# Minibinder mutations against Kazachstania acireductone dioxygenase

The target is acireductone dioxygenase from Kazachstania.

Target sequence: MVSTYVHDNVDSVDSREPHNSGTPVSLERLAALGVLYRHLETEAEVQALARERHYKNQDIMDVQREMFHGDTALYESTLVKFYNEHLHDDEEIRYCLEGSGYFDIRDAHTGDWLRCQVHPGDLLIVPAGVYHRFAPTTDNRIKALRLFKDEPKWEAVNRGPEADASAVRAAYLKSIE

Starting binder: DDDDDDDDDEEIEIGPAILTEKEALKVIREVRKYLKKNGLENYEHIINVIPIDVDGRDGIYIRIYLRRRDDEDLNQ

Folding the sequences together gives this model.
Amino acid sequence: MVSTYVHDNVDSVDSREPHNSGTPVSLERLAALGVLYRHLETEAEVQALARERHYKNQDIMDVQREMFHGDTALYESTLVKFYNEHLHDDEEIRYCLEGSGYFDIRDAHTGDWLRCQVHPGDLLIVPAGVYHRFAPTTDNRIKALRLFKDEPKWEAVNRGPEADASAVRAAYLKSIE
Amino acid sequence: DDDDDDDDDEEIEIGPAILTEKEALKVIREVRKYLKKNGLENYEHIINVIPIDVDGRDGIYIRIYLRRRDDEDLNQ
Repeated sequence: MVSTYVHDNVDSVDSREPHNSGTPVSLERLAALGVLYRHLETEAEVQALARERHYKNQDIMDVQREMFHGDTALYESTLVKFYNEHLHDDEEIRYCLEGSGYFDIRDAHTGDWLRCQVHPGDLLIVPAGVYHRFAPTTDNRIKALRLFKDEPKWEAVNRGPEADASAVRAAYLKSIE
Repeated sequence: DDDDDDDDDEEIEIGPAILTEKEALKVIREVRKYLKKNGLENYEHIINVIPIDVDGRDGIYIRIYLRRRDDEDLNQ
């Protein structure tokens, strides 16, 4: 089951720590922000959801400390890249296959970071235009299936004046009014 | 003596490579096109993709695993 709570914003502590403020976040609050959650036990269920939502492409994100042949500097710089607040111009599915990780969602109404810890079977649908970020846990292991509605765009748009002014951001904000 | 390596079940790894996003998409499309054109539907392919930062530049760390399924279960 997914664990969802308000991030404590103690940025001097490693991003991979829980950062649990003690304030829970409901799935209804996430849904009001366009972020949908499913728990799916089987690959067949995931593929059925992909067909229903017209997803056309998929890949694997397999994050582990050893993924760059022990190059810890490259690993750590990659984690910094994942943790930059960003948006995508298309909606994305993330389905946890192994391990655990954090998908932080920026609540545009309150400014809170809503931390979603996913475990195997947890699936998040992240809408186009929502600011978010990612970190593994201190176990440094998550394997996730990613699904895309169109050709993959792995490079995100970091938060800044260009992303803030984008049409996809404007459409997102209108959708959650 | 003949040491037959029992490699039939092992994955064939393409990569790892660090590519631009455009190059990575092209490689993935070419692998899929090749498998389909040559009737190699008995091959599994798993694409592992990590966006990375290389000296301040965006890059895609990519690995593609190919595995041929064998019909070994018929001899029970």

All structures and effects described here come from computational prediction, and none has been measured.

## Helix 2 and the neighboring strands

The starting binder serves as the reference. L25F changes a helix 2 leucine that rests against target P152 and W154. The mutation is predicted to be deleterious. F25 keeps both partners, but binder E21 loses target K153, so the larger ring may disturb the helix's seating.

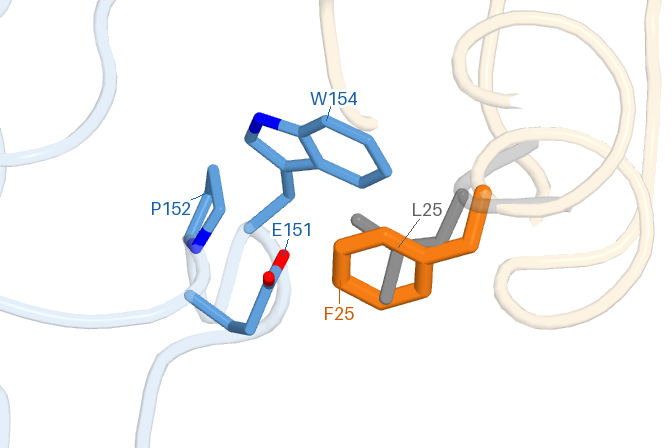
L25F near target E151, P152 and W154, with the old side chain gray, the new one orange and target residues blue. Here and below, any dashes link polar atoms that lie close in one sampled model; some don't hold up in repeat predictions, and the text doesn't count them.

I52E replaces a strand 3 residue that contacts target F68 and T78 and makes a backbone hydrogen bond to K81. A large drop in affinity is expected, and no reliable complex emerges. A carboxylate probably pays too much to shed water on this largely nonpolar patch.

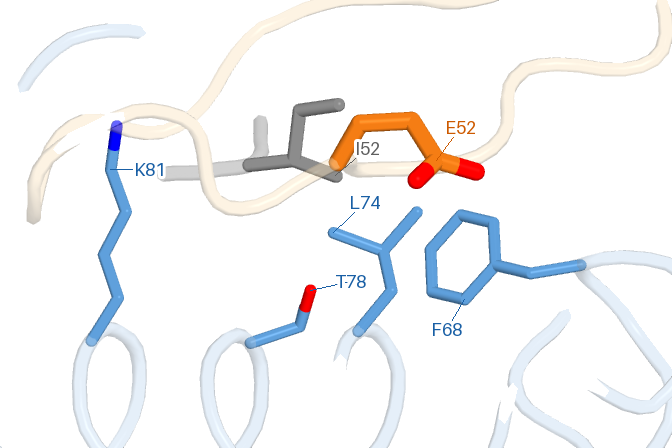
I52E overlaid on the reference pose, with target F68, L74, T78 and K81.

A24R alters the helix 2 alanine lying against target W154. It is predicted to be strongly deleterious, leaving the binder's placement uncertain. There is likely little room beside the indole ring.

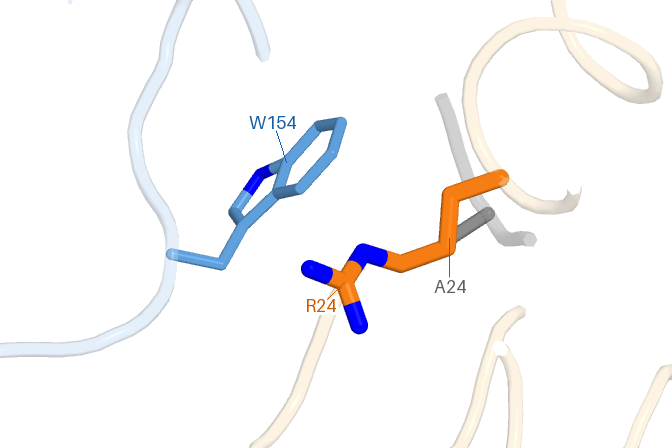
A24R beside target W154.

L25D and I52V are combined with I60K, at a strand 4 residue touching target W154 and E155. The design is expected to reduce affinity sharply and has no dependable pose. Two new charges around the tryptophan are plausible causes, though neither is tested alone.

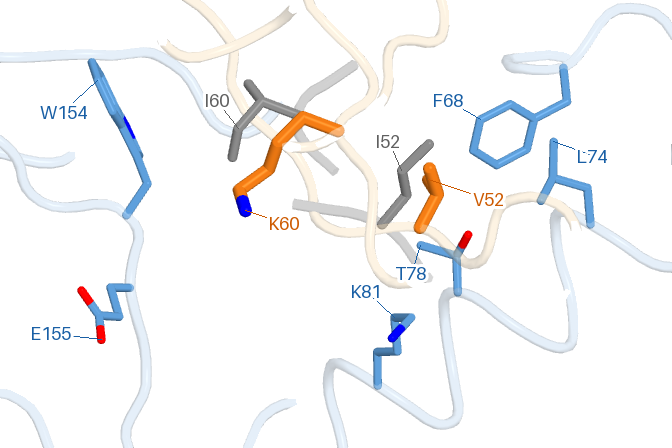
I52V and I60K with target F68, L74, T78, K81, W154 and E155.

A24S comes with I50Y and D58E. Binder I50, on strand 3, contacts target M61, M67 and F82, while D58, on strand 4, forms a salt bridge with target K81. Together they are predicted to be highly deleterious. S24 still meets W154, and Y50 trades M67 for F68, T78 and a hydrogen bond to the target D62 backbone. E58 has no lasting contact, and the lost salt bridge may outweigh those gains.

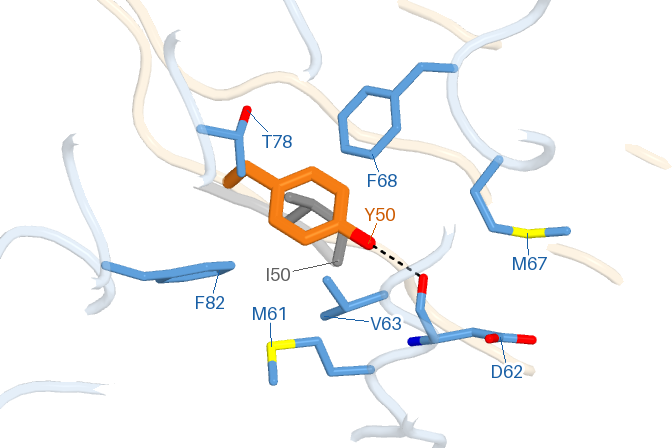
I50Y among target M61, D62, M67, F68, T78 and F82.

E21L removes a helix 2 glutamate that lies along target K153 to E155 and hydrogen-bonds to the backbone of W154 and E155. Affinity is expected to fall steeply. L21 retains only contact with E155, and binder I52 loses target F68 and K81. Leucine cannot make the hydrogen bonds that apparently anchor this helix.

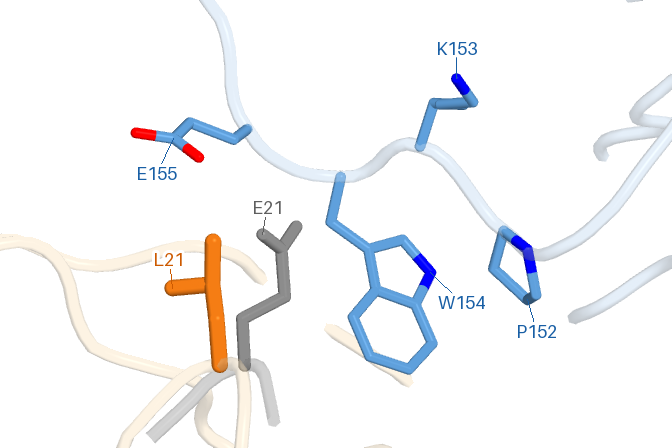
E21L with target P152, K153, W154 and E155.

## Strand 4 and the surface around target W154

R63W changes a strand 4 arginine that only grazes target M67 and H69. The prediction is beneficial, and this design becomes the reference. W63 settles against M67, although binder V49, I50 and Y61 lose contacts with target R146, M61 and F68, respectively. A broad aromatic face probably suits the nonpolar methionine better than a charged group does.

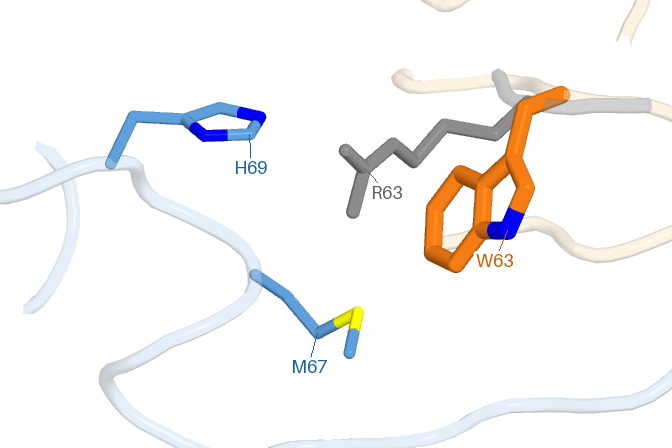
R63W beside target M67 and H69.

V49N, I60K and W63I follow. Binder V49, on strand 3, touches target D59 and W154 and pairs its backbone with target I60. Binder I60 also touches W154, and W63 covers M67. The combination is predicted to be severely deleterious, with no trustworthy pose. Polar groups may spoil the nonpolar cradle around W154, though shrinking W63 could contribute.

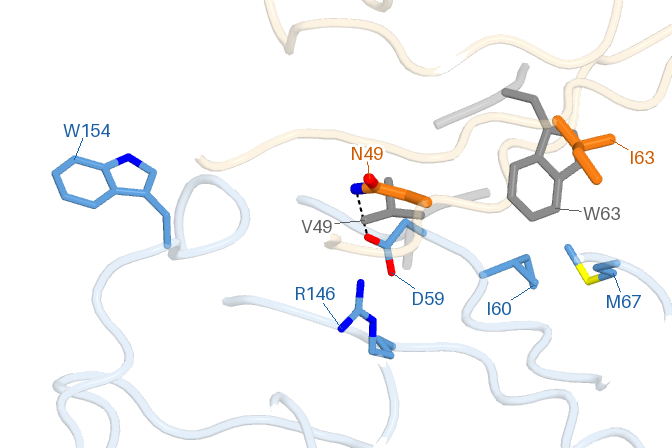
V49N and W63I with target D59, I60, M67, R146 and W154.

E21K and L25H alter the helix residues facing target P152, W154 and E155, while Y61F changes a strand 4 residue barely reaching M67 and H69. This design is expected to reduce affinity greatly. K21 gains a salt bridge to E155, H25 hydrogen-bonds to E151 and the P152 backbone, and F61 contacts M67. These apparently cannot offset losing E21's hydrogen bonds and binder I52's bond to target K81.

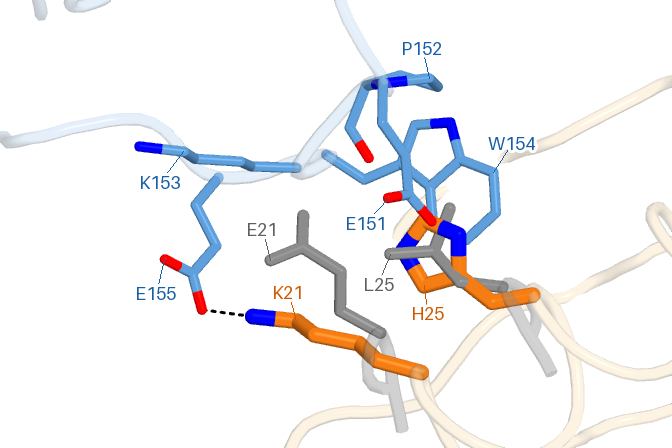
E21K and L25H along target E151 to E155.

L25I is joined by R32H and P51E. Binder R32, on helix 2, hydrogen-bonds to target N57, and P51, on strand 3, rests on target F82. The predicted effect is strongly deleterious. I25 exchanges P152 for E151, H32 scarcely reaches N57, and E51 adds W154 contact and a salt bridge to target R146. Placing a charge between aromatic rings may be costly, but the mutations cannot be separated.

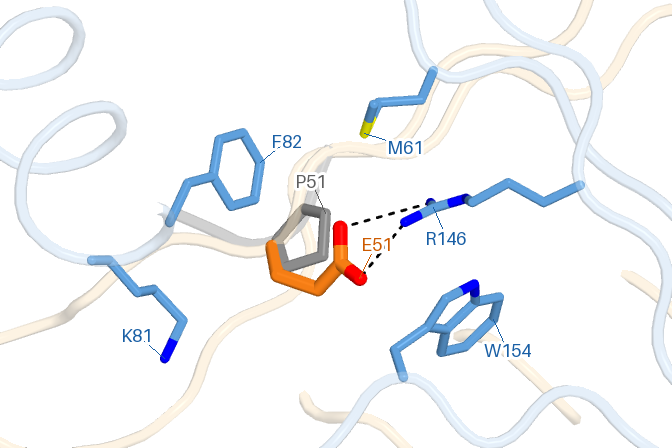
P51E with target M61, K81, F82, R146 and W154.

## The N-terminal loop and the strand pairing

D4F affects a loop residue with no persistent target contact. It is expected to reduce affinity. F4 also stays clear of the target, and strand 3 even gains contacts with target I60 and R146, so the interface does not explain the result.

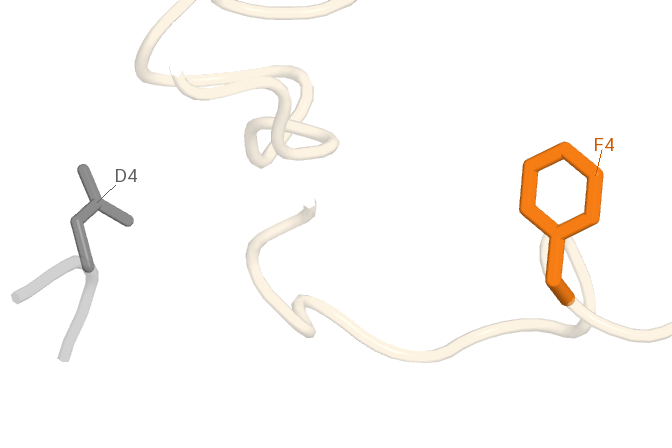
D4F with the old binder overlaid on the new pose and no target residue close enough to draw.

N48Y, I52V and Y61L are made together. Binder N48, on strand 3, skims target I60; I52 contacts L74, T78 and F68; and Y61 lies at the fringe of M67 and H69. The set is predicted to be beneficial, and all three mutations enter the reference. Y48 lies across target I60 and D62. V52 gives up F68 but keeps L74, T78 and its bond to K81, while L61 remains peripheral. Binder D53 gains a backbone hydrogen bond to T78. Better coverage of the paired strands may help, although no single mutation can be credited.

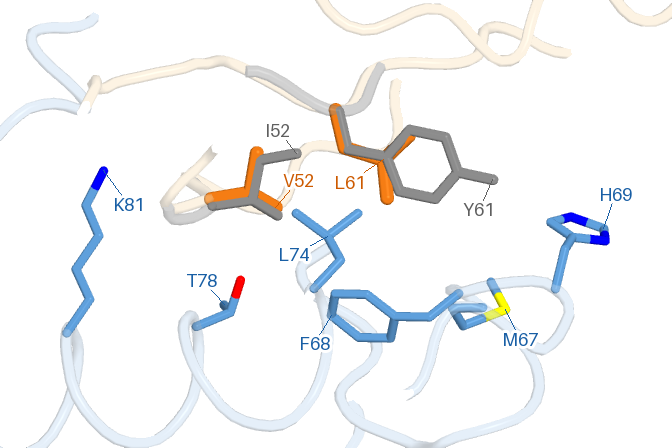
I52V and Y61L with target M67, F68, H69, L74, T78 and K81.

## Contacts with target residues 151–155 and 74–81

E21A and L25M revisit the helix positions facing target E151, P152, W154 and E155, alongside G59V at a strand 4 glycine that brushes K81 and E155. Lower affinity is expected. M25 preserves the leucine's contacts, V59 makes no steady ones, and A21 touches only W154. Binder Y48 gains a hydrogen bond to target K143, but V52 and D53 lose theirs to K81 and S77. Missing E21's hydrogen bonds is again a likely cost.

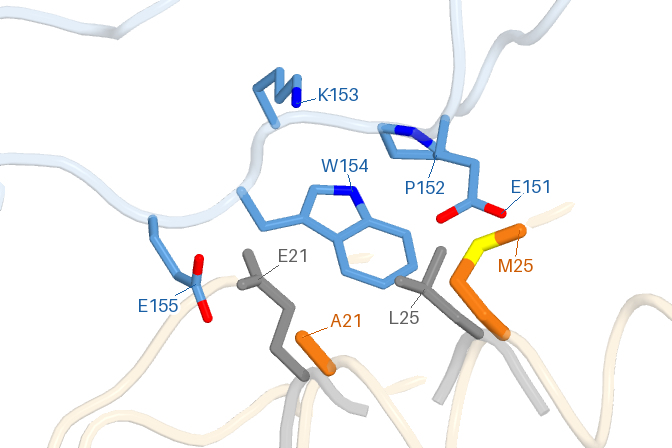
L25M and E21A along target E151 to E155.

V49W, P51Q and I60E replace binder residues that together contact target D59, F82, W154 and E155. They are predicted to be very deleterious, and the complex is no longer well defined. W49 may crowd the site, while E60 would bring a like charge toward E155.

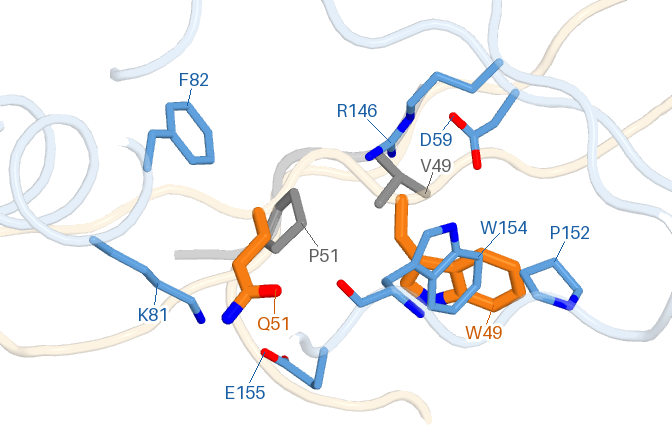
V49W and P51Q overlaid on the reference pose, with target D59, K81, F82, R146, W154 and E155.

A24V, R32Y and Y48K change the binder's contacts with target W154, N57 and the I60/D62 pair, respectively. A major loss of affinity is expected, with no convincing pose. Valine may be too bulky beside W154, though the other two mutations could equally be responsible.

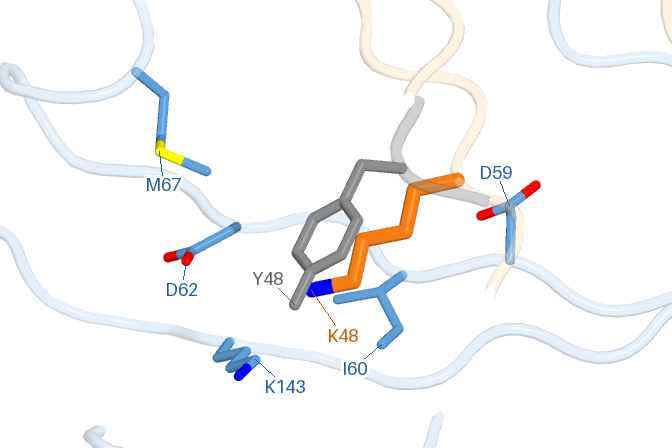
Y48K overlaid on the reference pose, with target D59, I60, D62, M67 and K143.

V52I, D53M and I60V come next. Binder V52 and D53, on strand 3, make backbone hydrogen bonds to target S77, T78 and K81, and binder I60 touches W154 and E155. The design is predicted to be deleterious. I52 keeps only L74, M53 only its bond to S77, and V60 only W154, suggesting a looser hold on the target helix.

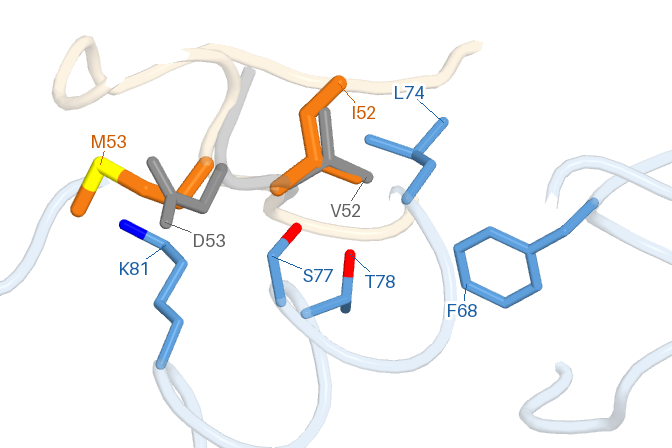
V52I and D53M with target F68, L74, S77, T78 and K81.

## What the predictions favor

The best design carries N48Y, I52V, Y61L and R63W. It is expected to enhance affinity greatly over the start, and its interface is modelled with confidence.

Final binder: DDDDDDDDDEEIEIGPAILTEKEALKVIREVRKYLKKNGLENYEHIIYVIPVDVDGRDGILIWIYLRRRDDEDLNQ

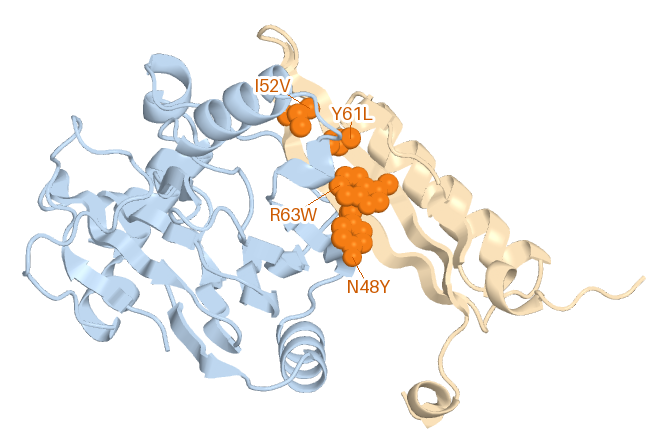
The final complex, with the target pale blue, the binder pale orange and the mutated side chains as orange spheres.

The predictions favor a nonpolar cradle for target W154, built from a small A24 and the aliphatic binder residues L25, I28, V49 and I60. Polar contacts surround it: binder E21 bonds to the backbone of target W154 and E155, R29 pairs with target E151, R32 with N57, and D58 with K81.

Binder I47 and V49 pair their backbones with target I60, while binder I50 and P51 meet target F68 and F82. A compact nonpolar residue at 52, with D53 beside it, suits the target helix from L74 to K81. Tryptophan at 63 is favored over arginine against target M67, and tyrosine at 48 appears useful, with less direct evidence.

The changes to avoid are extra bulk at 24 or 25, charge at 52, loss of E21's hydrogen bonds and, judging from combined mutations, polar residues at 49 or 60. New salt bridges alone are a poor guide, since both designs that add one are predicted to bind much more weakly.